Target, a YdhG-like domain-containing protein from Acidithiobacillus: METAIMKSYPANFGQLAYNHDNKKRFLDESAKLLRAVAKAFPWMTGKVSKNPAGIAVGGAVYLHLEHPDKSRGILVTITHSACGGRSDGVLCYAQHRLPDIRGKLTRIPVSVPNRYLDISPEAITHAVQRMLTETVL

Starting nanobody (VHH), numbered sequentially along the chain: QVQLVESGGGLVQAGGSLRLSCAASGITSSIVNMGWYRQAPGKERELVAGISSLVGYTYYADSVKGRFTISRDNAKNTVYLQMNSLKPEDTAVYYCAALEITEGATDYWGQGTQVTVSS

Co-folded model of the target and the binder:
Amino acid sequence: METAIMKSYPANFGQLAYNHDNKKRFLDESAKLLRAVAKAFPWMTGKVSKNPAGIAVGGAVYLHLEHPDKSRGILVTITHSACGGRSDGVLCYAQHRLPDIRGKLTRIPVSVPNRYLDISPEAITHAVQRMLTETVL
Amino acid sequence: QVQLVESGGGLVQAGGSLRLSCAASGITSSIVNMGWYRQAPGKERELVAGISSLVGYTYYADSVKGRFTISRDNAKNTVYLQMNSLKPEDTAVYYCAALEITEGATDYWGQGTQVTVSS
Repeated sequence: METAIMKSYPANFGQLAYNHDNKKRFLDESAKLLRAVAKAFPWMTGKVSKNPAGIAVGGAVYLHLEHPDKSRGILVTITHSACGGRSDGVLCYAQHRLPDIRGKLTRIPVSVPNRYLDISPEAITHAVQRMLTETVL
Repeated sequence: QVQLVESGGGLVQAGGSLRLSCAASGITSSIVNMGWYRQAPGKERELVAGISSLVGYTYYADSVKGRFTISRDNAKNTVYLQMNSLKPEDTAVYYCAALEITEGATDYWGQGTQVTVSS
């Protein structure tokens, strides 16, 4: 059952120390948020995946939205940015993905910059809806 | 509370047309899309067509592309499904749906309207 209302996404993840519990919380809560976003695009395949990265670095969570015919996709990333064991905060951004020569959605358009986003289901959903109307080369 | 009321279903001959309407009440700016699903006997419910609230992006199942058109009247909070060139395989209960996104996702469903296409 997909629940009606998710918990609020914790705003302080970028300020927490790197440890197993805080990384797990970040990954789990970010995945819950992106699964809610995926519900807004039922005509697309939406897969959420986690990258815990190494112990001393942050992690990322991805929403891969793909049109069934593989003509285009959108990748939403929530990442805990870190360098040298220090947190630089949590970022969210979206990217267009286009088919490569084999038809896999791995190519990033050079001329279209990342869309940096507020981390909320509504803001991310609206941004992806706008991106779907764009012509991408 | 969002409420969805479908109308426009019925019996029609193959090749004919029907227009479904879905009147929504309690709509807020957090409703991000609306659309139509259908369920035929013994089959799973499937997406037929959808429309996003913000920019009006539309999507259609492959089986209905070119025959069905979804549209929205924002002033009336009503979504329409124009169904042309109907086939017996379009026979199903058609459900209006709306998705609300706030901190999470909430689905709202109408009670359904029967569409029957005779050969």

All structures and outcomes here come from prediction, and none is a laboratory measurement.

The first step makes G104E in the binder's CDR3, and predicted binding improves. Gly104 only grazes target Ala36, whereas glutamate reaches Lys7 in a target loop and forms a salt bridge, a plausible source of the gain. Binder Tyr59 also picks up target Pro42. This variant becomes the running best.

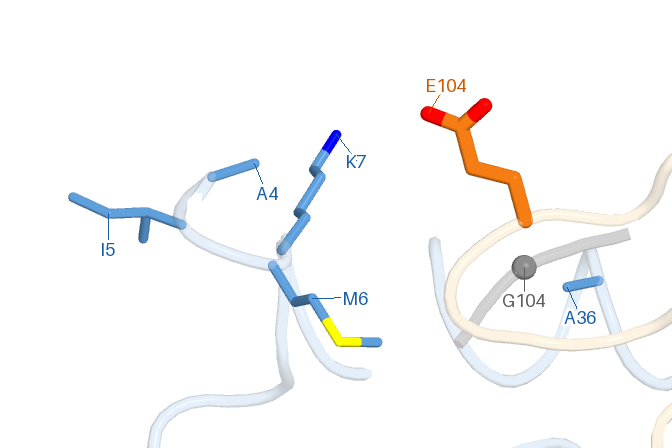
G104E near target Lys7 and Ala36, with the old side chain in gray, the new one in orange and target residues in blue. In every panel, a dashed line is a polar contact in that particular model; only those that persist from model to model count as bonds in the text.

V55T, in CDR2, greatly improves predicted binding and is carried forward. Valine rests against Gln129 and Thr133 on a target helix; threonine keeps both and adds Arg130. The two side chains are nearly the same shape, so exchanging a methyl for a hydroxyl may suit these polar neighbors, although no new hydrogen bond appears to account for so large a gain.

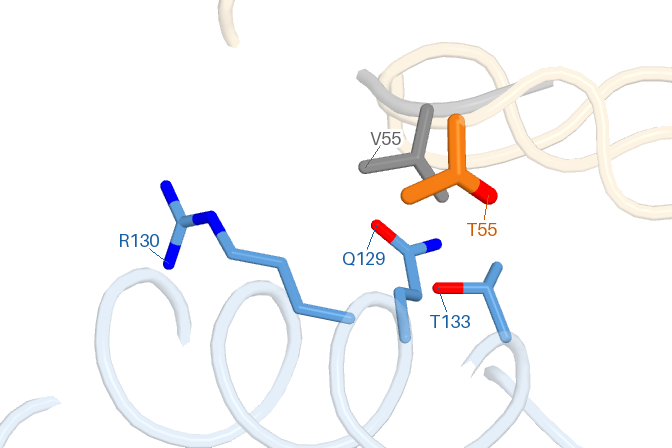
V55T beside target Gln129, Arg130 and Thr133.

Variant Y59H, also in CDR2, is modelled as a much poorer binder than the running best and is set aside. Tyr59 lies against both Pro42 and Trp43 of a target loop, while the smaller, more polar histidine reaches only Trp43. Aromatic rings stack well on proline, so that loss probably matters. A new hydrogen bond from binder Ser52 to target Gln129 and a contact from binder Glu103 to target Lys7 do not compensate.

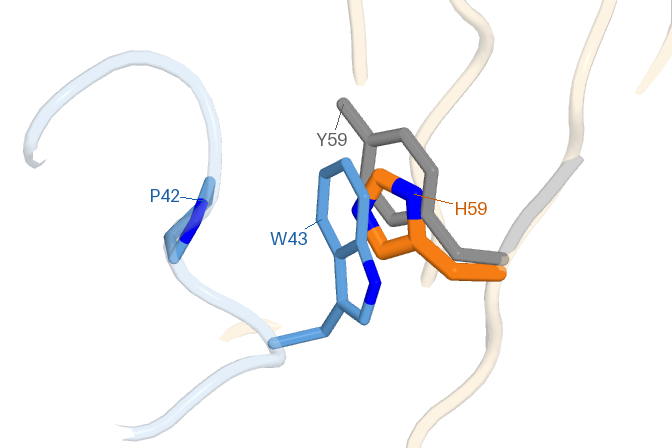
Y59H with target Pro42 and Trp43.

For V32T in CDR1, the computed consequence for complex formation is negligible, and valine stays. Either residue touches target Thr125 and hydrogen-bonds to target Gln129 through the backbone, as might be expected of side chains so alike in shape. Elsewhere, binder Asn33 and Ile101 gain contact with target Ala40 and Thr125, respectively, while binder Tyr57 loses target Leu132.

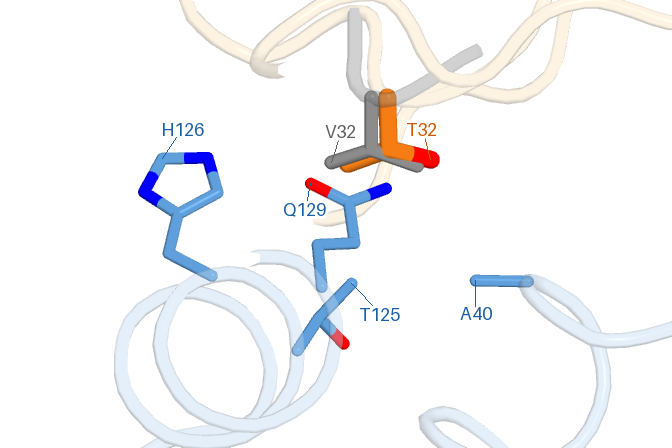
V32T near target Thr125 and Gln129.

Predicted binding improves after S52L in CDR2, which joins the running best. Serine contacts only target Gln129, but leucine also reaches Phe41 and Trp43, spanning the target's helix and loop. Covering these aromatic residues with a nonpolar side chain is the likely benefit. Binder Leu54 gains packing and a backbone hydrogen bond with Gln129, while binder Val32 loses its own bond to that residue.

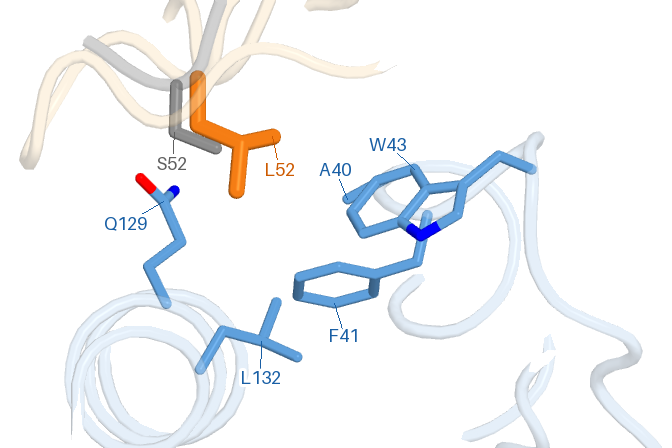
S52L among target Phe41, Trp43 and Gln129.

I101M, in CDR3, has no appreciable effect on predicted binding and is not retained. Isoleucine sits on target Pro121, and the longer methionine extends to Ala36 and Glu122 as well. The variant also shows the bond from binder Val32 to target Gln129 and the salt bridge from binder Glu104 to target Lys7, which comes and goes between models. The added contacts do not explain the unchanged outcome.

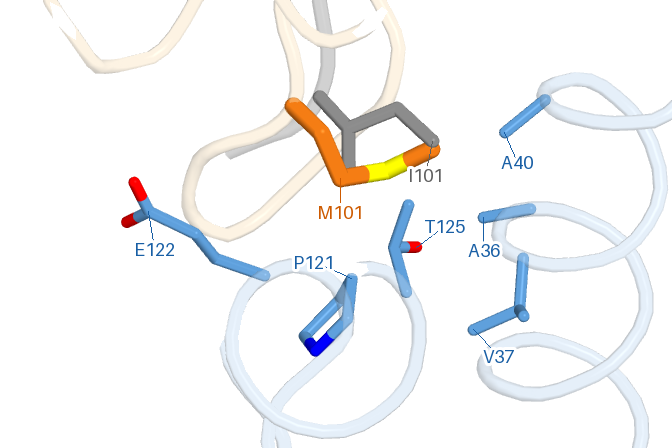
I101M with target Ala36, Pro121 and Glu122.

Variant S29E is modelled as equivalent to the running best, so serine remains. Neither residue at this CDR1 position makes lasting contact with the target, and the added negative charge apparently finds no partner.

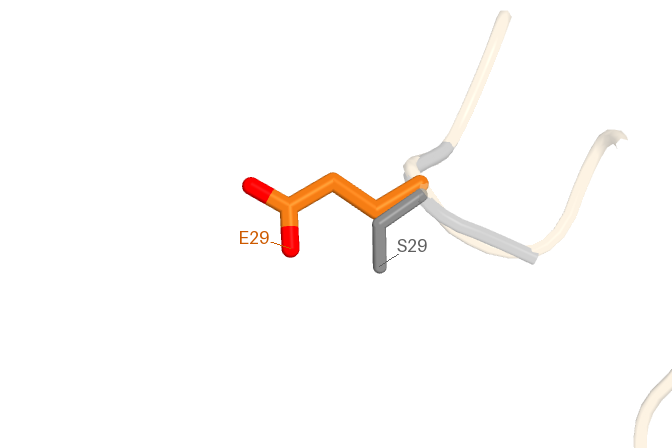
S29E, with no target residue close enough to be drawn.

The next step revisits Y59H, now with Leu52 present, and the computed consequence is a loss. Histidine again holds target Trp43 but lets go of Pro42, suggesting that the extra packing from binder Leu52 does not replace what tyrosine supplies. Tyr59 is kept.

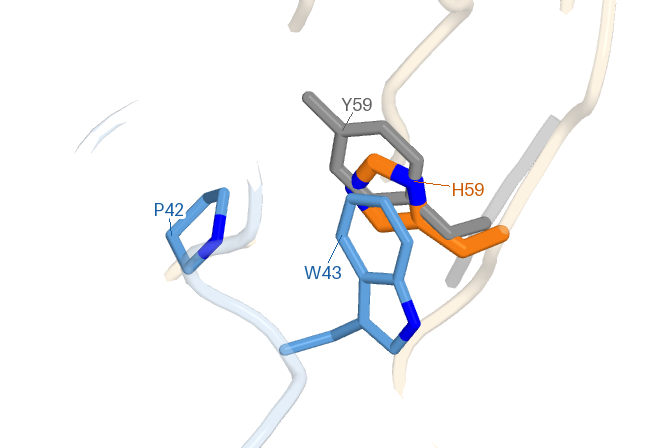
Y59H in the Leu52 background, with target Pro42 and Trp43.

Predicted binding deteriorates sharply after Y59I, which is discarded. Isoleucine keeps target Trp43 and misses Pro42, so hydrophobicity alone seems insufficient here. Binder Leu47, Leu52 and Leu54 also lose packing against target Pro42, Phe41 and Gln129, respectively. Gains at binder Val32, Tyr57 and Ala105 do not offset this.

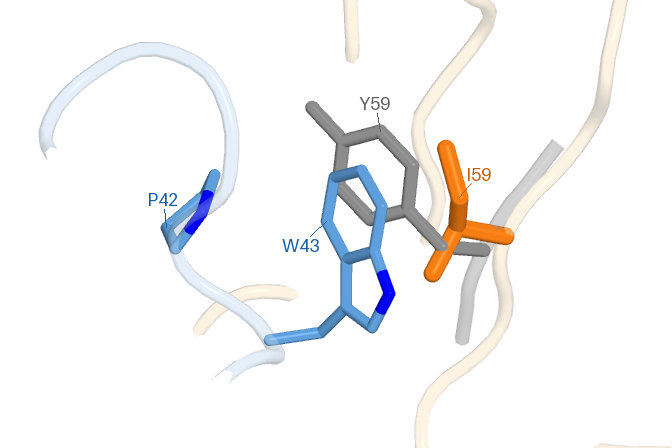
Y59I beside target Pro42 and Trp43.

Y59R greatly weakens predicted binding and is not adopted. Where tyrosine covers target Pro42 and Trp43, the arginine variant yields no reliable placement on the target, so its contacts cannot be read. A flexible, charged side chain may be a poor match for this nonpolar patch.

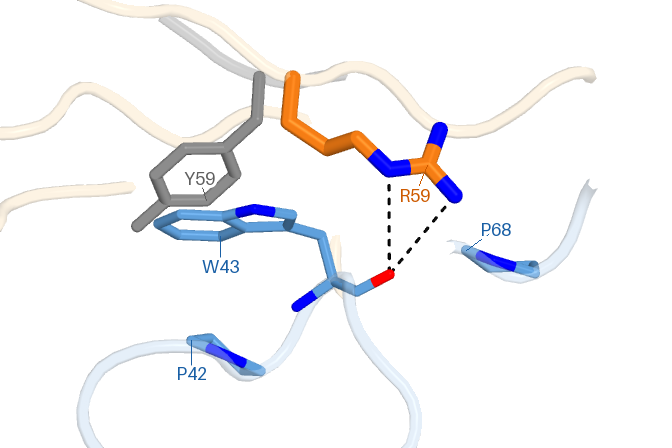
Y59R near target Pro42, Trp43 and Pro68.

Variant E100R, in CDR3, is expected to bind about as well as the running best, which stands. Neither glutamate nor arginine engages the target consistently, which probably explains why reversing the charge matters so little. Binder Glu103 gains a contact with target Lys7 without evident benefit.

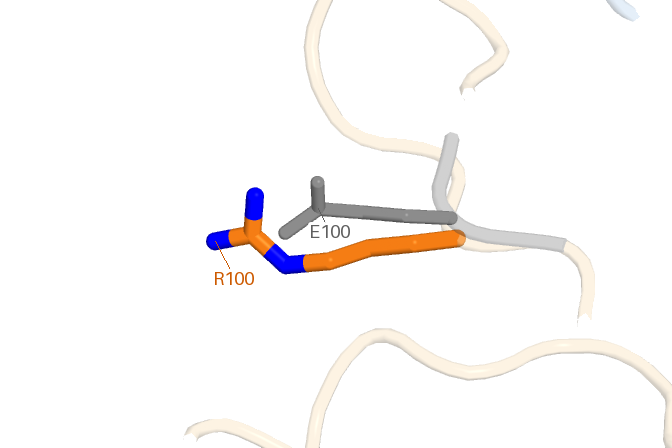
E100R, with no target residue within drawing range.

For L54N in CDR2, the computed consequence is weaker complex formation, and leucine is retained. Leu54 lies across target His126, Gln129 and Arg130 and makes a backbone hydrogen bond to Gln129. Asparagine exchanges all of this for a hydrogen bond to His126. Binder Val32 regains its bond to Gln129, but binder Leu52 loses target Phe41. Even polar side chains offer ring faces and carbon stems, and covering these appears to be worth more than the new bond.

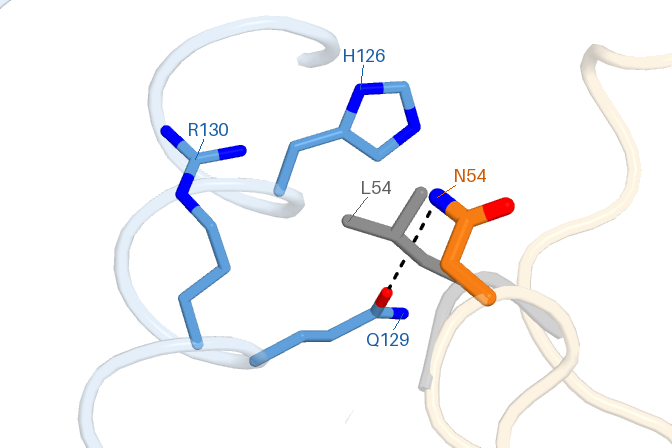
L54N against target His126, Gln129 and Arg130.

Predicted binding falls steeply after Y59V, leaving the running best unchanged. The short valine touches target Trp43 but not Pro42, consistent with a need for tyrosine's reach and flat ring. Binder Leu52 again loses target Phe41, and binder Val32 again bonds to target Gln129.

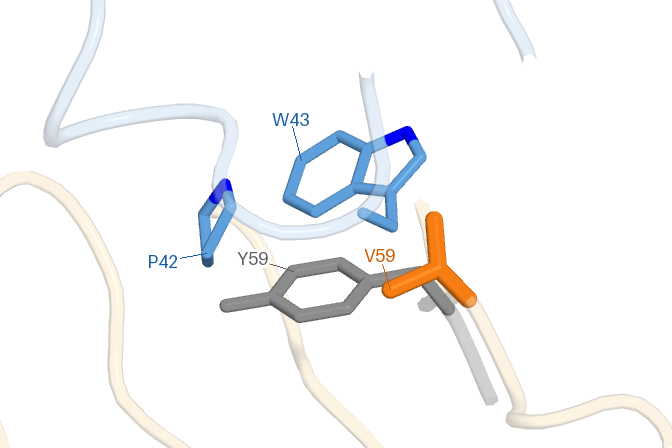
Y59V with target Pro42 and Trp43.

N33W, in CDR1, greatly weakens predicted binding and is dropped. Asn33 hydrogen-bonds to the backbone of target Ala40. Tryptophan gives up that bond and settles on target Pro42, which binder Tyr59 then no longer touches, while binder Ala105 gains target Lys39. The bulky ring probably costs twice, removing a polar anchor and displacing a useful contact.

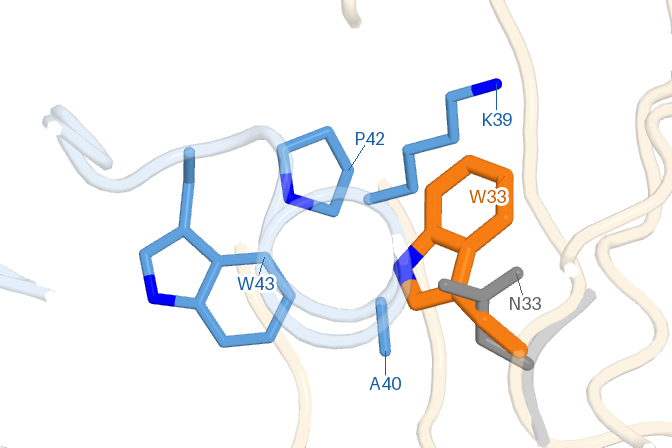
N33W near target Ala40 and Pro42.

Variant T55I is modelled as a poorer binder, so threonine stays. Both residues contact target Gln129 and Thr133, although binder Leu52 loses target Phe41 in the variant. The contacts at position 55 do not explain the difference, but threonine has now outperformed both valine and isoleucine, which suggests that its hydroxyl suits this polar stretch of helix.

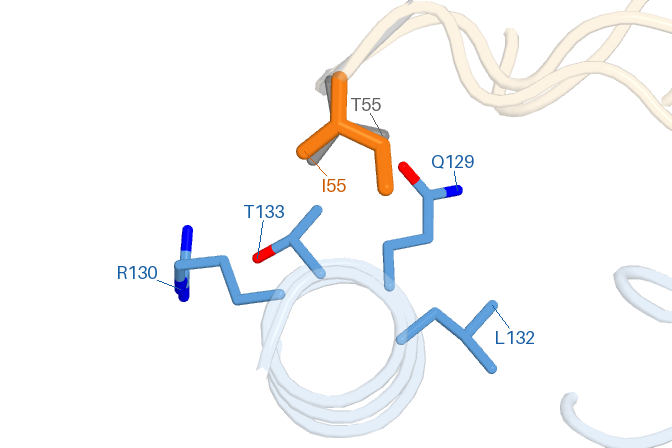
T55I beside target Gln129, Arg130 and Thr133.

For T102G in CDR3, no real difference in complex formation is computed, and the substitution is not carried forward. Threonine only brushes target Pro121 and Glu122, and glycine brushes Pro121 alone, so the side chain seems to contribute little.

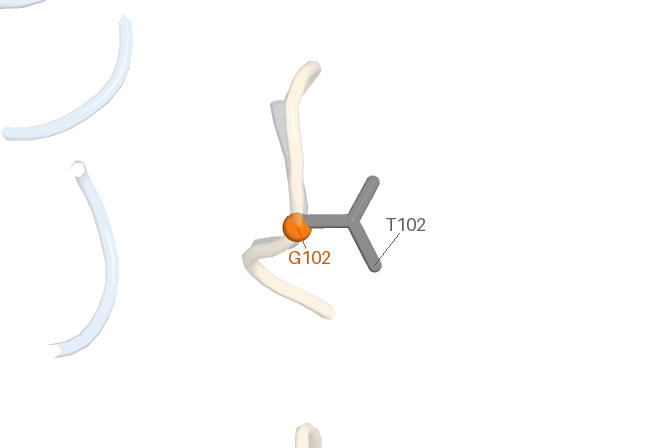
T102G, with no target residue near enough to show.

Predicted binding deteriorates greatly after Y59T, which is set aside. Threonine keeps target Trp43 and loses Pro42, and binder Glu103 loses target Ser8. A hydroxyl on a short side chain apparently cannot stand in for tyrosine's large ring.

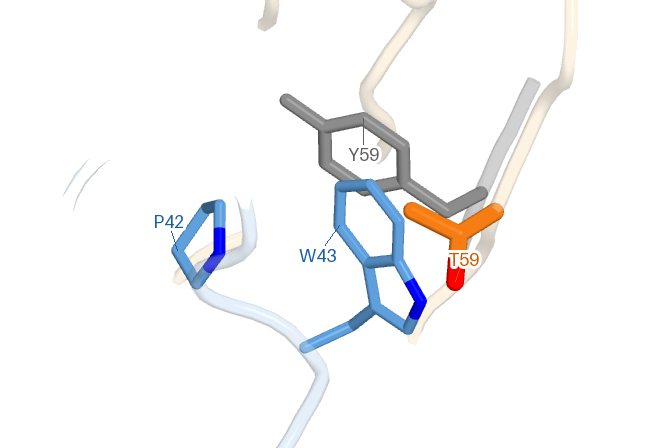
Y59T with target Pro42 and Trp43.

Y57T, in CDR2, weakens predicted binding and is not kept. Tyr57 rests against target Trp43 and Leu132, whereas threonine reaches neither and only skims Thr133. Binder Leu52 also loses target Phe41. The ring probably helps cover the nonpolar surface between the target's loop and helix.

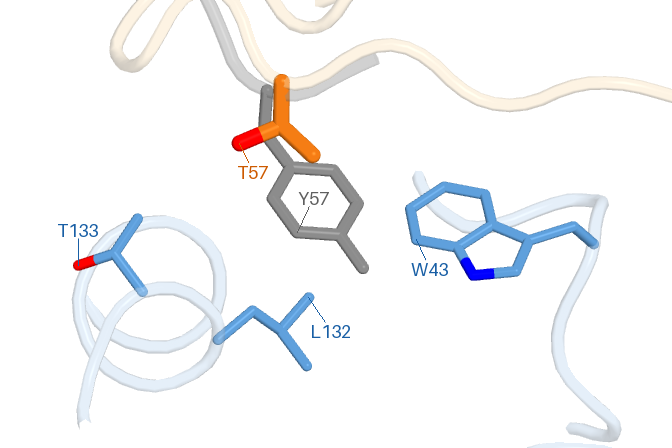
Y57T among target Trp43, Leu132 and Thr133.

The best design overall carries G104E, V55T and S52L. It is predicted to bind far better than the starting nanobody, with a confidently modelled interface.

Final sequence: QVQLVESGGGLVQAGGSLRLSCAASGITSSIVNMGWYRQAPGKERELVAGILSLTGYTYYADSVKGRFTISRDNAKNTVYLQMNSLKPEDTAVYYCAALEITEEATDYWGQGTQVTVSS

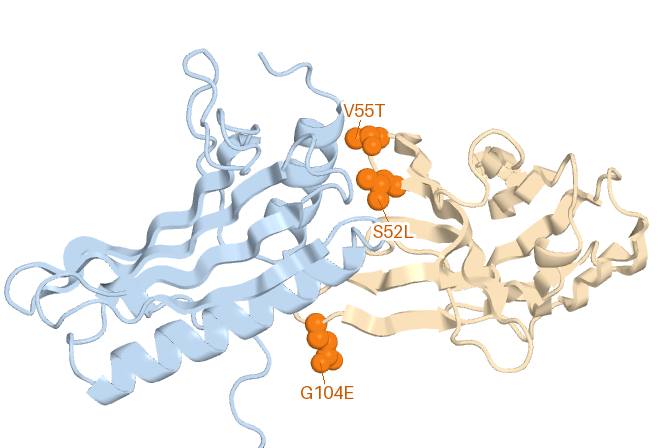
The whole final complex, with the target in pale blue, the binder in pale orange and the side chains that differ from the start as orange spheres.

The predictions favor a binder that covers the target's Phe41, Pro42 and Trp43 loop together with the helix running from Thr125 to Thr133, chiefly through CDR2. On the loop side, they favor tyrosine at binder position 59 to span Pro42 and Trp43, a large ring at 57 against Trp43 and Leu132, and a nonpolar leucine at 52 reaching Phe41. Along the helix, they favor leucine at 54 over His126, Gln129 and Arg130, and a small, polar threonine at 55. Binder Asn33 supplies a hydrogen bond to the backbone of target Ala40. Glutamate is preferred to glycine at binder position 104, although its salt bridge to target Lys7 is absent from the final model. Binder Leu47 and Leu99 also contact the target but are untested.

The predictions disfavor smaller or charged replacements for binder Tyr59, a bulky ring at 33, short polar residues at 54 or 57, and purely aliphatic ones at 55. The substitutions tried at binder positions 29, 32, 100, 101 and 102 make little computed difference, even when they add contacts.